Antibody design against a ribosomal subunit interface protein

The surface covered by the binder was a mostly helical face of a ribosomal subunit interface protein from Echinimonadaceae. It was formed by two stretches lying well apart in the sequence, and it mixed charged, polar and hydrophobic side chains. The binder was an antibody Fv, with VH and VL each numbered sequentially rather than by an antibody scheme. All structures and binding effects here were computed, and experiments might show something different.

Target sequence: MNIEITCKTMPVTPSIREHISYAFSKLERLDVQLINPRVVIEKDGNDIMVEARILTPGNEIFAKANHENFQTATNRLVDKLKQQVIRHRGKQTTARTQAA

Starting design: VH: EVKLEESGGGLVQPGGSMKLSCAASGFTVGDQSMDWVRQSPEKGLEWVAEIDLDGDGIAIHYAESVKGRFTVSRDDSKSSVYLQMNSLRAEDTGIYYCSGFPPGYWGQGTLVTVSA VL: QVVLTQSPGIMSASPGEKVTITCSASSSVNAIYWFQQKPGTSPKLWIYSTSNLVSGVPARFRGSGSGTSYSLTISRMEAEDAATYYCQQSGINSITFGGGTKLEIK

A model of the two together, with the target as the first chain:
């Protein structure tokens, strides 16, 4: 997945790019076309804010997350995007597993 | 530096129970997805269970072969994940690994042998 | 459930040879993950999202493919590349592994 990453307040290091690419790879299992993913990273006080916009067929998904830890903020962002895709598709969480 | 360490394996009779532990250091387990994977010569690598972040809480998923018999849990204060295995069968024999986030981290494994 | 079939099951290669290992899926998947395992050790993630090398993996490794057909390629075999390689897919309904390819050095 090719992701456009912009960082307003810090350089985009290879480590940052690798972490974002790895975290977003989880969206690949959702069987939906993800078009032009764009991620913005910004320092917001003591927090790091991450936001993403992704086009899907007939829709656009957008999420933000804040946390003092970059990895945690990124993981929360990906989870929010994942939930939007699942809700939009009439989600099937199912024959493989169940929560207790 | 991320480190995972599985423990609790051993010999058990069919129908028995066993609890595996996975202790994590170098990251917080509550912020990441964690998986149990087992390996045997006969079946190779086989995913067992996942405990993952969800927007509304903890998401837990099981392989069909273990559903209803195995329970995964975590204790964030101890940086640990657990696998409670009940009603064990010979087919459950194997080396059990935990894997964390990033998914490139695996423990050394703990051997579970289910034999009469 | 998506079934992953790896080919070959076992192979040998001399130092410097090009090696190709394949992973075929019973239905289309979005991505394949590759793991390397050496005897007495746990599996290590080697390639993620089909084509991305994990940090520290030598540049002679390459992942490629789409749909139902994926491969791991070593441009020039080295002795330390002898290992078993597994492919994996993750989908909404299943997480599955291939049966493995044992790569030996001649």

The starting design served as the running best at the outset, although the model could not place it reliably on the target. The first mutant, VH D54T + VL S49G, removed a negative charge from CDR-H2 and a hydroxyl side chain from CDR-L2. Neither old residue had contacts that could be assigned. The mutant was predicted to bind worse, and because its placement was also uncertain, the structure offered no explanation.

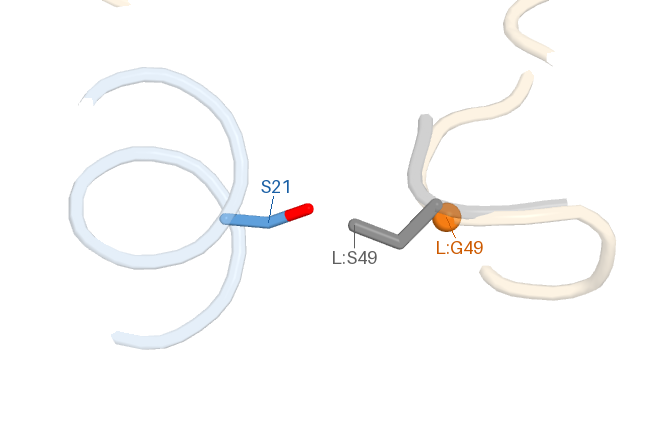
VL S49G near target Ser21, with the old binder laid onto the new pose, the old side chain gray, the new one orange and target residues blue. Each close-up shows one of several predicted models, with close polar atoms joined by dashes; some don't hold up in repeat predictions, and the text doesn't count them.

VL S49L changed the same serine alone, putting a larger, hydrophobic side chain in its place. It scored below the running best. No dependable contacts emerged to show why.

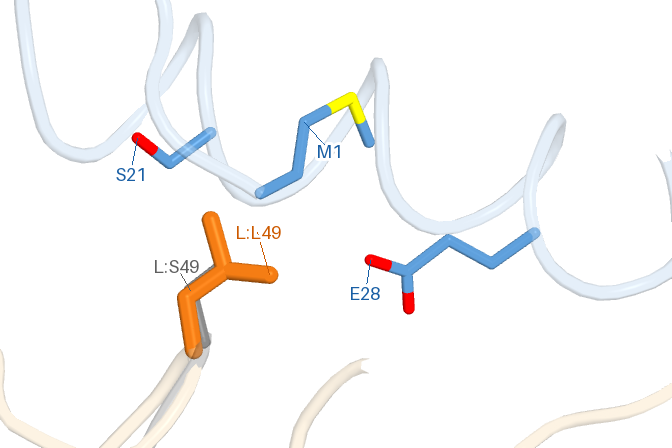
VL S49L near target Met1, Ser21 and Glu28, with the old binder laid onto the new pose.

VH D52Y exchanged a short acidic side chain in CDR-H2 for a bulky aromatic one. The modelled interaction got weaker, and the antibody's position on the target remained unsettled.

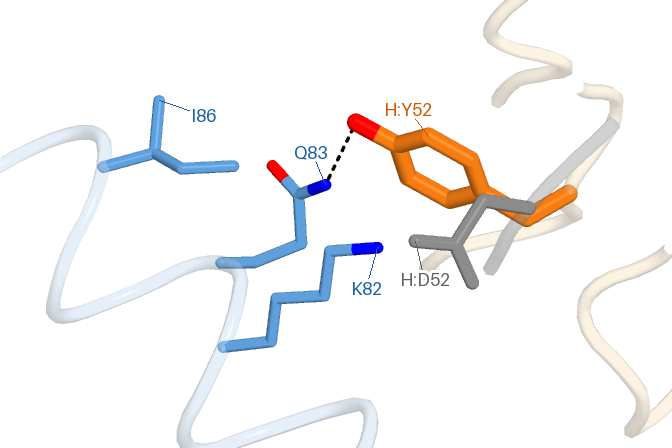
VH D52Y near target Lys82, Gln83 and Ile86, with the old binder laid onto the new pose.

VL G91E gave a flexible CDR-L3 glycine a long, negatively charged side chain. This was a predicted loss. Without a trustworthy complex, the effects of charge, size and backbone freedom could not be separated.

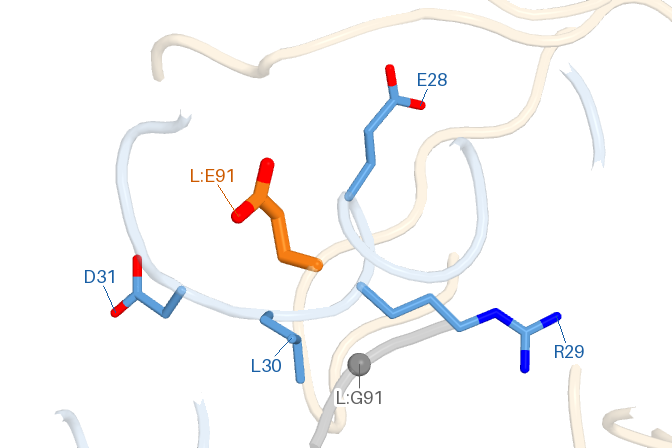
VL G91E beside target Glu28, Arg29, Leu30 and Asp31.

VL A31P + VL S49N constrained the CDR-L1 backbone with proline and introduced an amide into CDR-L2. The pair scored below the running best, with a binding geometry too uncertain to interpret.

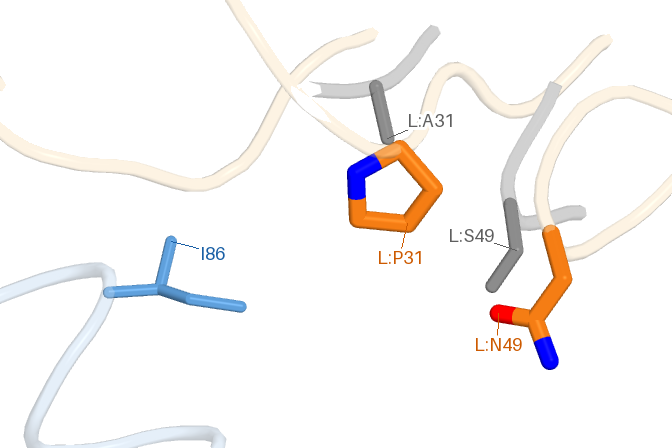
VL A31P + VL S49N with target Ile86, the old binder laid onto the new pose.

VH G55Q + VL S49K added a polar side chain to CDR-H2 and a positive charge to CDR-L2. Predicted binding was worse, and again no contacts could be trusted.

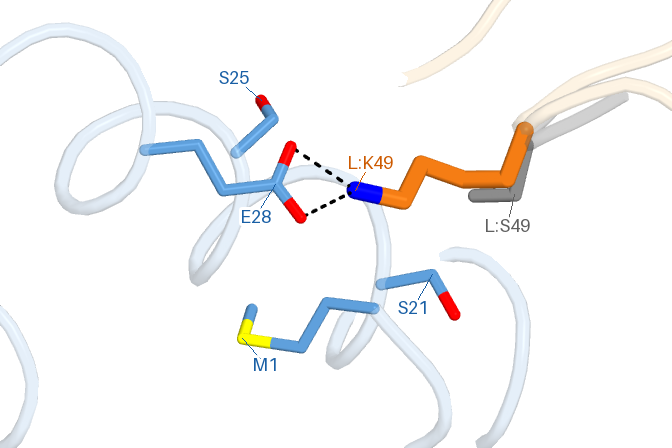
VL S49K near target Met1, Ser21, Ser25 and Glu28, with the old binder laid onto the new pose.

VH F101N + VL S49R replaced an aromatic ring in CDR-H3 with a small amide and the CDR-L2 serine with arginine. The result was a predicted loss, without a well-defined complex to explain it. The starting design remained the running best.

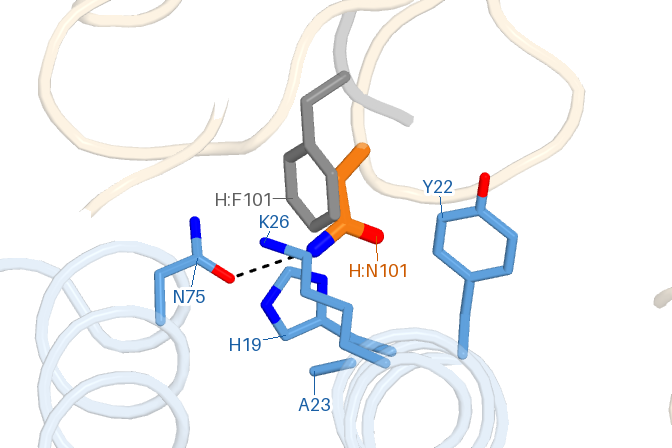
VH F101N among target His19, Tyr22, Ala23, Lys26 and Asn75.

VH P102Q replaced a CDR-H3 proline, whose contacts were likewise unknown, with glutamine. The modelled interaction got stronger, and this mutant became the running best. The antibody now had a credible position, in which VH Gln102 lay against target Tyr22 and Ala23 and hydrogen-bonded to target Asn75. Proline restricts the backbone and cannot donate a hydrogen bond, so glutamine may have helped both by freeing the loop and by extending an amide toward the helices.

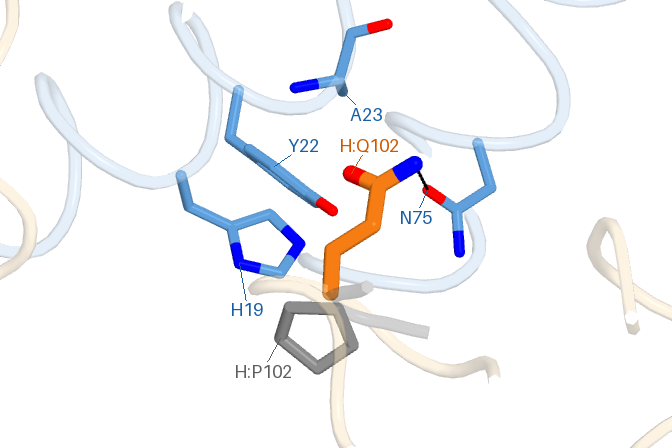
VH P102Q with target His19, Tyr22, Ala23 and Asn75.

VL G91S + VL S94T made two small enlargements in CDR-L3. VL Gly91 had only grazed target Arg29, and VL Ser94 had no persistent contact with the target. The mutant scored above the running best, and both changes were carried forward. VL Ser91 still only brushed Arg29 and VL Thr94 found no lasting partner, so the contacts did not explain the predicted gain. An effect on loop shape was possible, but neither change could be credited alone.

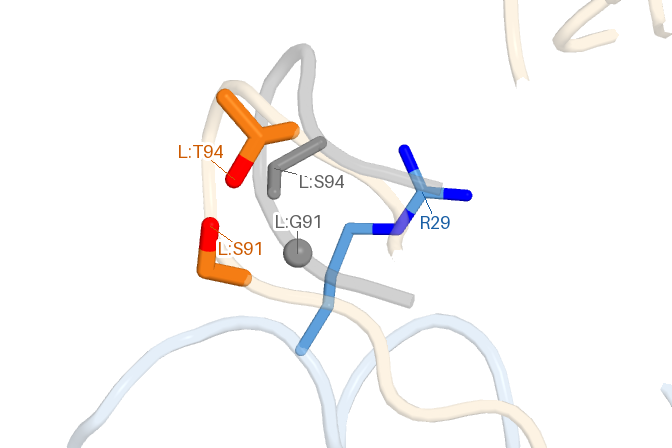
VL G91S + VL S94T with target Arg29.

VH L53Q + VH Q102E made a CDR-H2 leucine polar and the CDR-H3 glutamine acidic. In the running best, VH Leu53 rested against target Asp79 and VH Gln102 against target Tyr22. The mutant was predicted to bind far worse and was dropped. The model could no longer place the antibody reliably. Glutamate has nearly the shape of glutamine, but its charge is costly to bury, which may have mattered beside an aromatic ring. Losing the leucine's packing could also have been responsible.

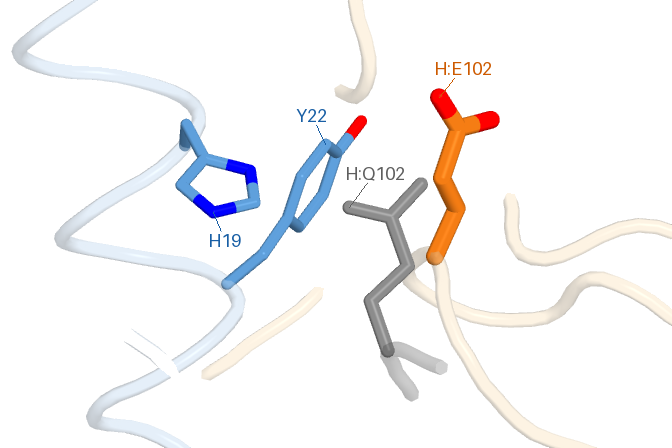
VH Q102E near target His19 and Tyr22, with the mutant laid onto the earlier design's pose.

VH P103L replaced the neighbouring CDR-H3 proline, which lay against target Tyr22. A large predicted gain followed, and the change was kept. VH Leu103 itself made no consistent contact with the target, but its neighbours found new partners: VH Phe101 met target His19, while VH Gln102 lay along target Lys26 and hydrogen-bonded to target Arg29. A salt bridge from VH Asp52 to target Lys82 disappeared, as did packing between VL Tyr33 and target Ser25. The benefit was probably indirect, with the removal of proline letting the loop seat its other side chains better.

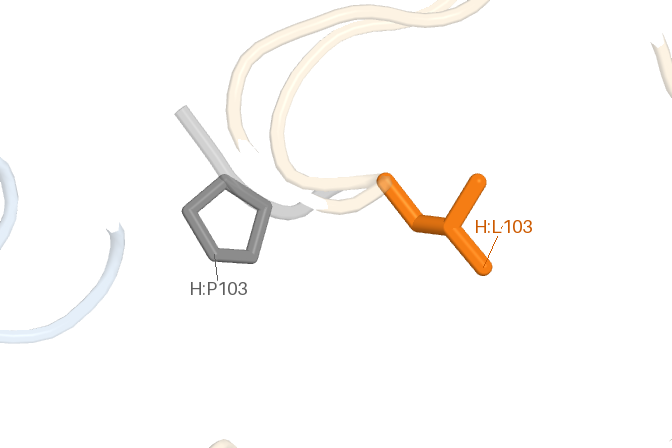
VH P103L, with the old binder laid onto the new pose and no target residue near enough to draw.

VL A31N + VL S49K enlarged two residues near target Glu28. VL Ala31 had just reached that glutamate, while VL Ser49 hydrogen-bonded to it and to the backbone of target Met1. The modelled interaction got much weaker, and the running best stood. The complex also lost its defined geometry. Lysine might seem a natural partner for glutamate, but it probably could not reproduce serine's short-range hydrogen bonds in the space available. Crowding by the new asparagine was another possibility.

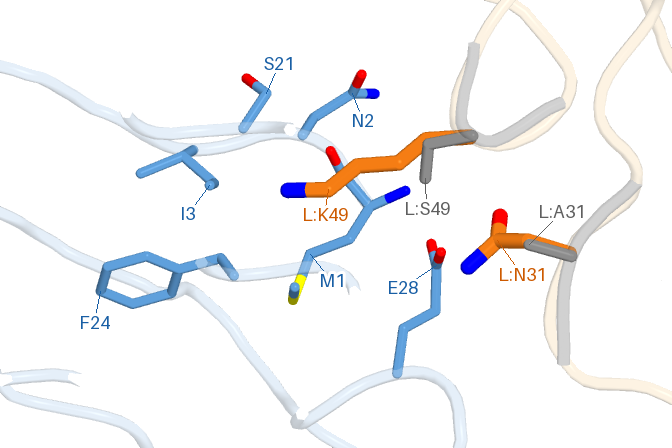
VL A31N + VL S49K near target Met1, Asn2, Ile3, Ser21, Phe24 and Glu28, with the mutant laid onto the earlier design's pose.

VH D31T + VL Y48F removed a carboxylate from CDR-H1 and a hydroxyl from the VL framework. VH Asp31 had hydrogen-bonded to target Thr72 and, through its backbone, to target Asn75. VL Tyr48 had sat against target Glu18, Ser21 and Tyr22. The mutant scored far below the running best and was not kept. Its placement became unreliable, leaving no new contacts to read. One or both of the lost polar groups probably helped hold the interface together, however modest the changes looked.

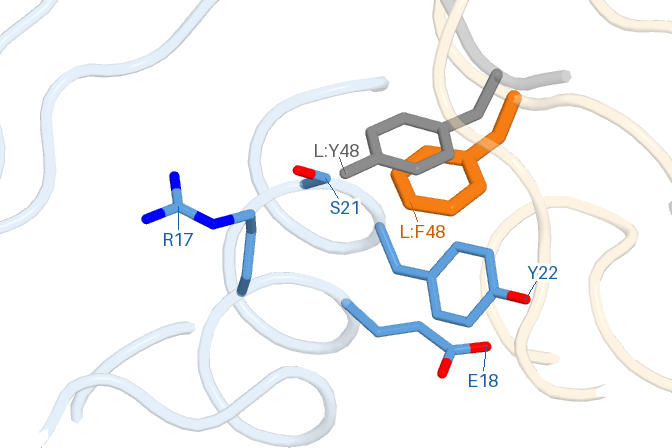
VL Y48F beside target Arg17, Glu18, Ser21 and Tyr22.

VH L53I + VH G104Y moved a side-chain branch in CDR-H2 and added an aromatic ring to CDR-H3. By this stage VH Leu53 made only marginal contact with target Lys82, as did VH Gly104 with target Tyr22. The mutant was predicted to bind far better and became the running best. VH Ile53 settled against target Asp79, and VH Tyr104 against target Tyr22. Nearby, VH Phe101 reached target Ala23, and VH Gln102 formed hydrogen bonds with Tyr22 involving each residue's backbone.

Some contacts were given up: the hydrogen bonds from VH Gln102 to target Arg29 and from VL Ser49 to the backbone of target Met1, and the packing of VL Tyr48 against target Glu18. Fuller enclosure of Tyr22 plausibly outweighed these, although the isoleucine may have contributed too, and neither change was tested alone.

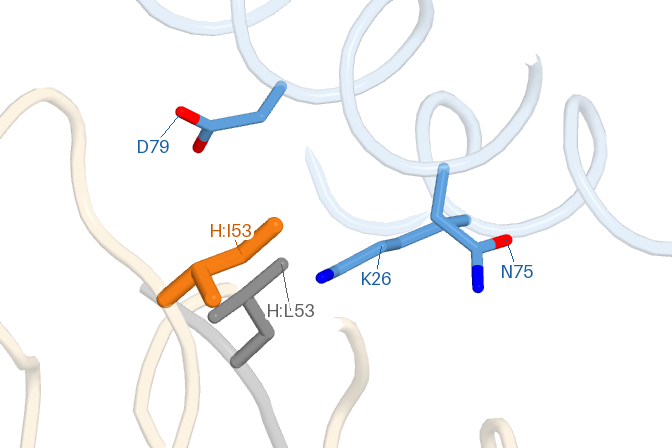
VH L53I with target Lys26, Asn75 and Asp79.

VH Y104L + VL S90T exchanged the ring lying against target Tyr22 for an aliphatic side chain and added a methyl group to a CDR-L3 serine touching target Arg29. This brought a predicted loss, so neither change was kept. Both new residues retained the old partners, but VL Tyr33 lost its packing with Tyr22 and the VL Ile92 backbone lost a hydrogen bond to Arg29. Leucine may have fitted less well than a flat ring, or the branched threonine may have nudged CDR-L3 out of position.

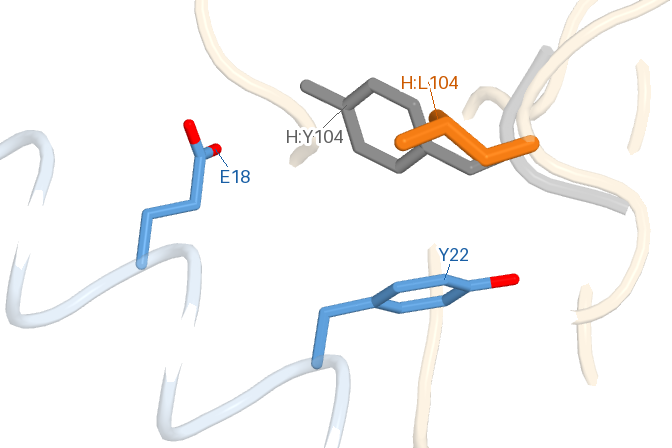
VH Y104L beside target Glu18 and Tyr22.

VH D54E lengthened an acidic CDR-H2 side chain by one methylene. VH Asp54 had hydrogen-bonded to target Gln83 while sitting close to the like charge of target Asp79. Predicted binding was essentially unchanged, and the running best stayed as it was. VH Glu54 only skimmed both residues, so relief of repulsion may have offset the lost hydrogen bond.

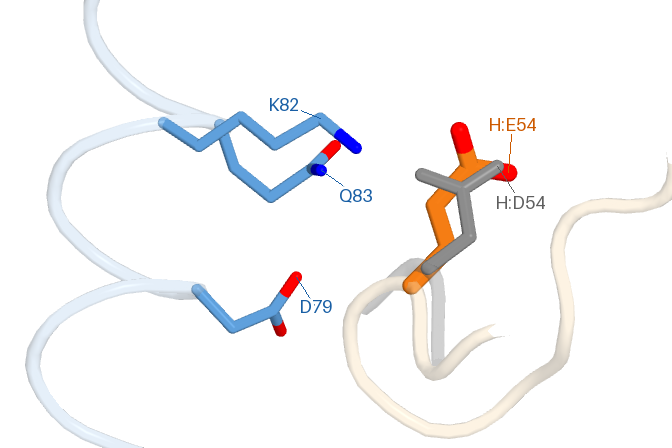
VH D54E with target Asp79, Lys82 and Gln83.

The best design overall carried VH L53I + VH P102Q + VH P103L + VH G104Y + VL G91S + VL S94T. It was predicted to bind far better than the start, and its interface was modelled with confidence.

Final design: VH: EVKLEESGGGLVQPGGSMKLSCAASGFTVGDQSMDWVRQSPEKGLEWVAEIDIDGDGIAIHYAESVKGRFTVSRDDSKSSVYLQMNSLRAEDTGIYYCSGFQLYYWGQGTLVTVSA VL: QVVLTQSPGIMSASPGEKVTITCSASSSVNAIYWFQQKPGTSPKLWIYSTSNLVSGVPARFRGSGSGTSYSLTISRMEAEDAATYYCQQSSINTITFGGGTKLEIK

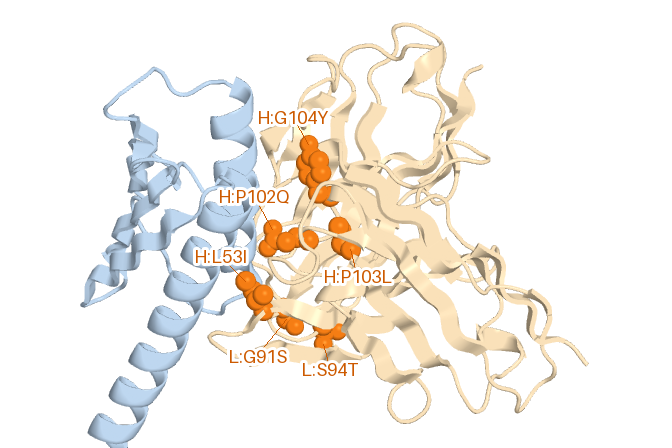
The whole final complex, with the target pale blue, the binder pale orange and side chains that differ from the start as orange spheres.

Taken together, the predictions favoured a binder that surrounded target Tyr22 with aromatic and hydrophobic groups. CDR-H3 supplied rings at VH Phe101 and Tyr104, with a neutral, hydrogen-bonding glutamine at VH 102, while VL Tyr33, Leu45 and Tyr48 completed the enclosure. Small polar residues suited the adjoining patch, where VL Asn30 and Ser49 hydrogen-bonded to target Glu28, the former through that residue's backbone. VL Ser90 and the backbone of VL Ser91 and Ile92 held target Arg29.

Around this centre, the favoured design met the target's basic residues with acids: VH Asp31 paired with Arg76, VH Glu50 with Arg29 and VH Asp52 with Lys26. A branched hydrophobic residue at VH 53 lay against target Asp79, and VH 54 accepted either acid. Several of these roles rested on the modelled structure alone.

Single changes argued against proline at VH 102 or 103 and, in the starting design, against tyrosine at VH 52, glutamate at VL 91 and leucine at VL 49. Every mutant that replaced VL Ser49 brought a predicted loss, though most carried a second change. With the same caveat about paired changes, the predictions disfavoured a negative charge at VH 102, loss of the rings at VH 101 and 104, and removal of the VH Asp31 carboxylate or the VL Tyr48 hydroxyl.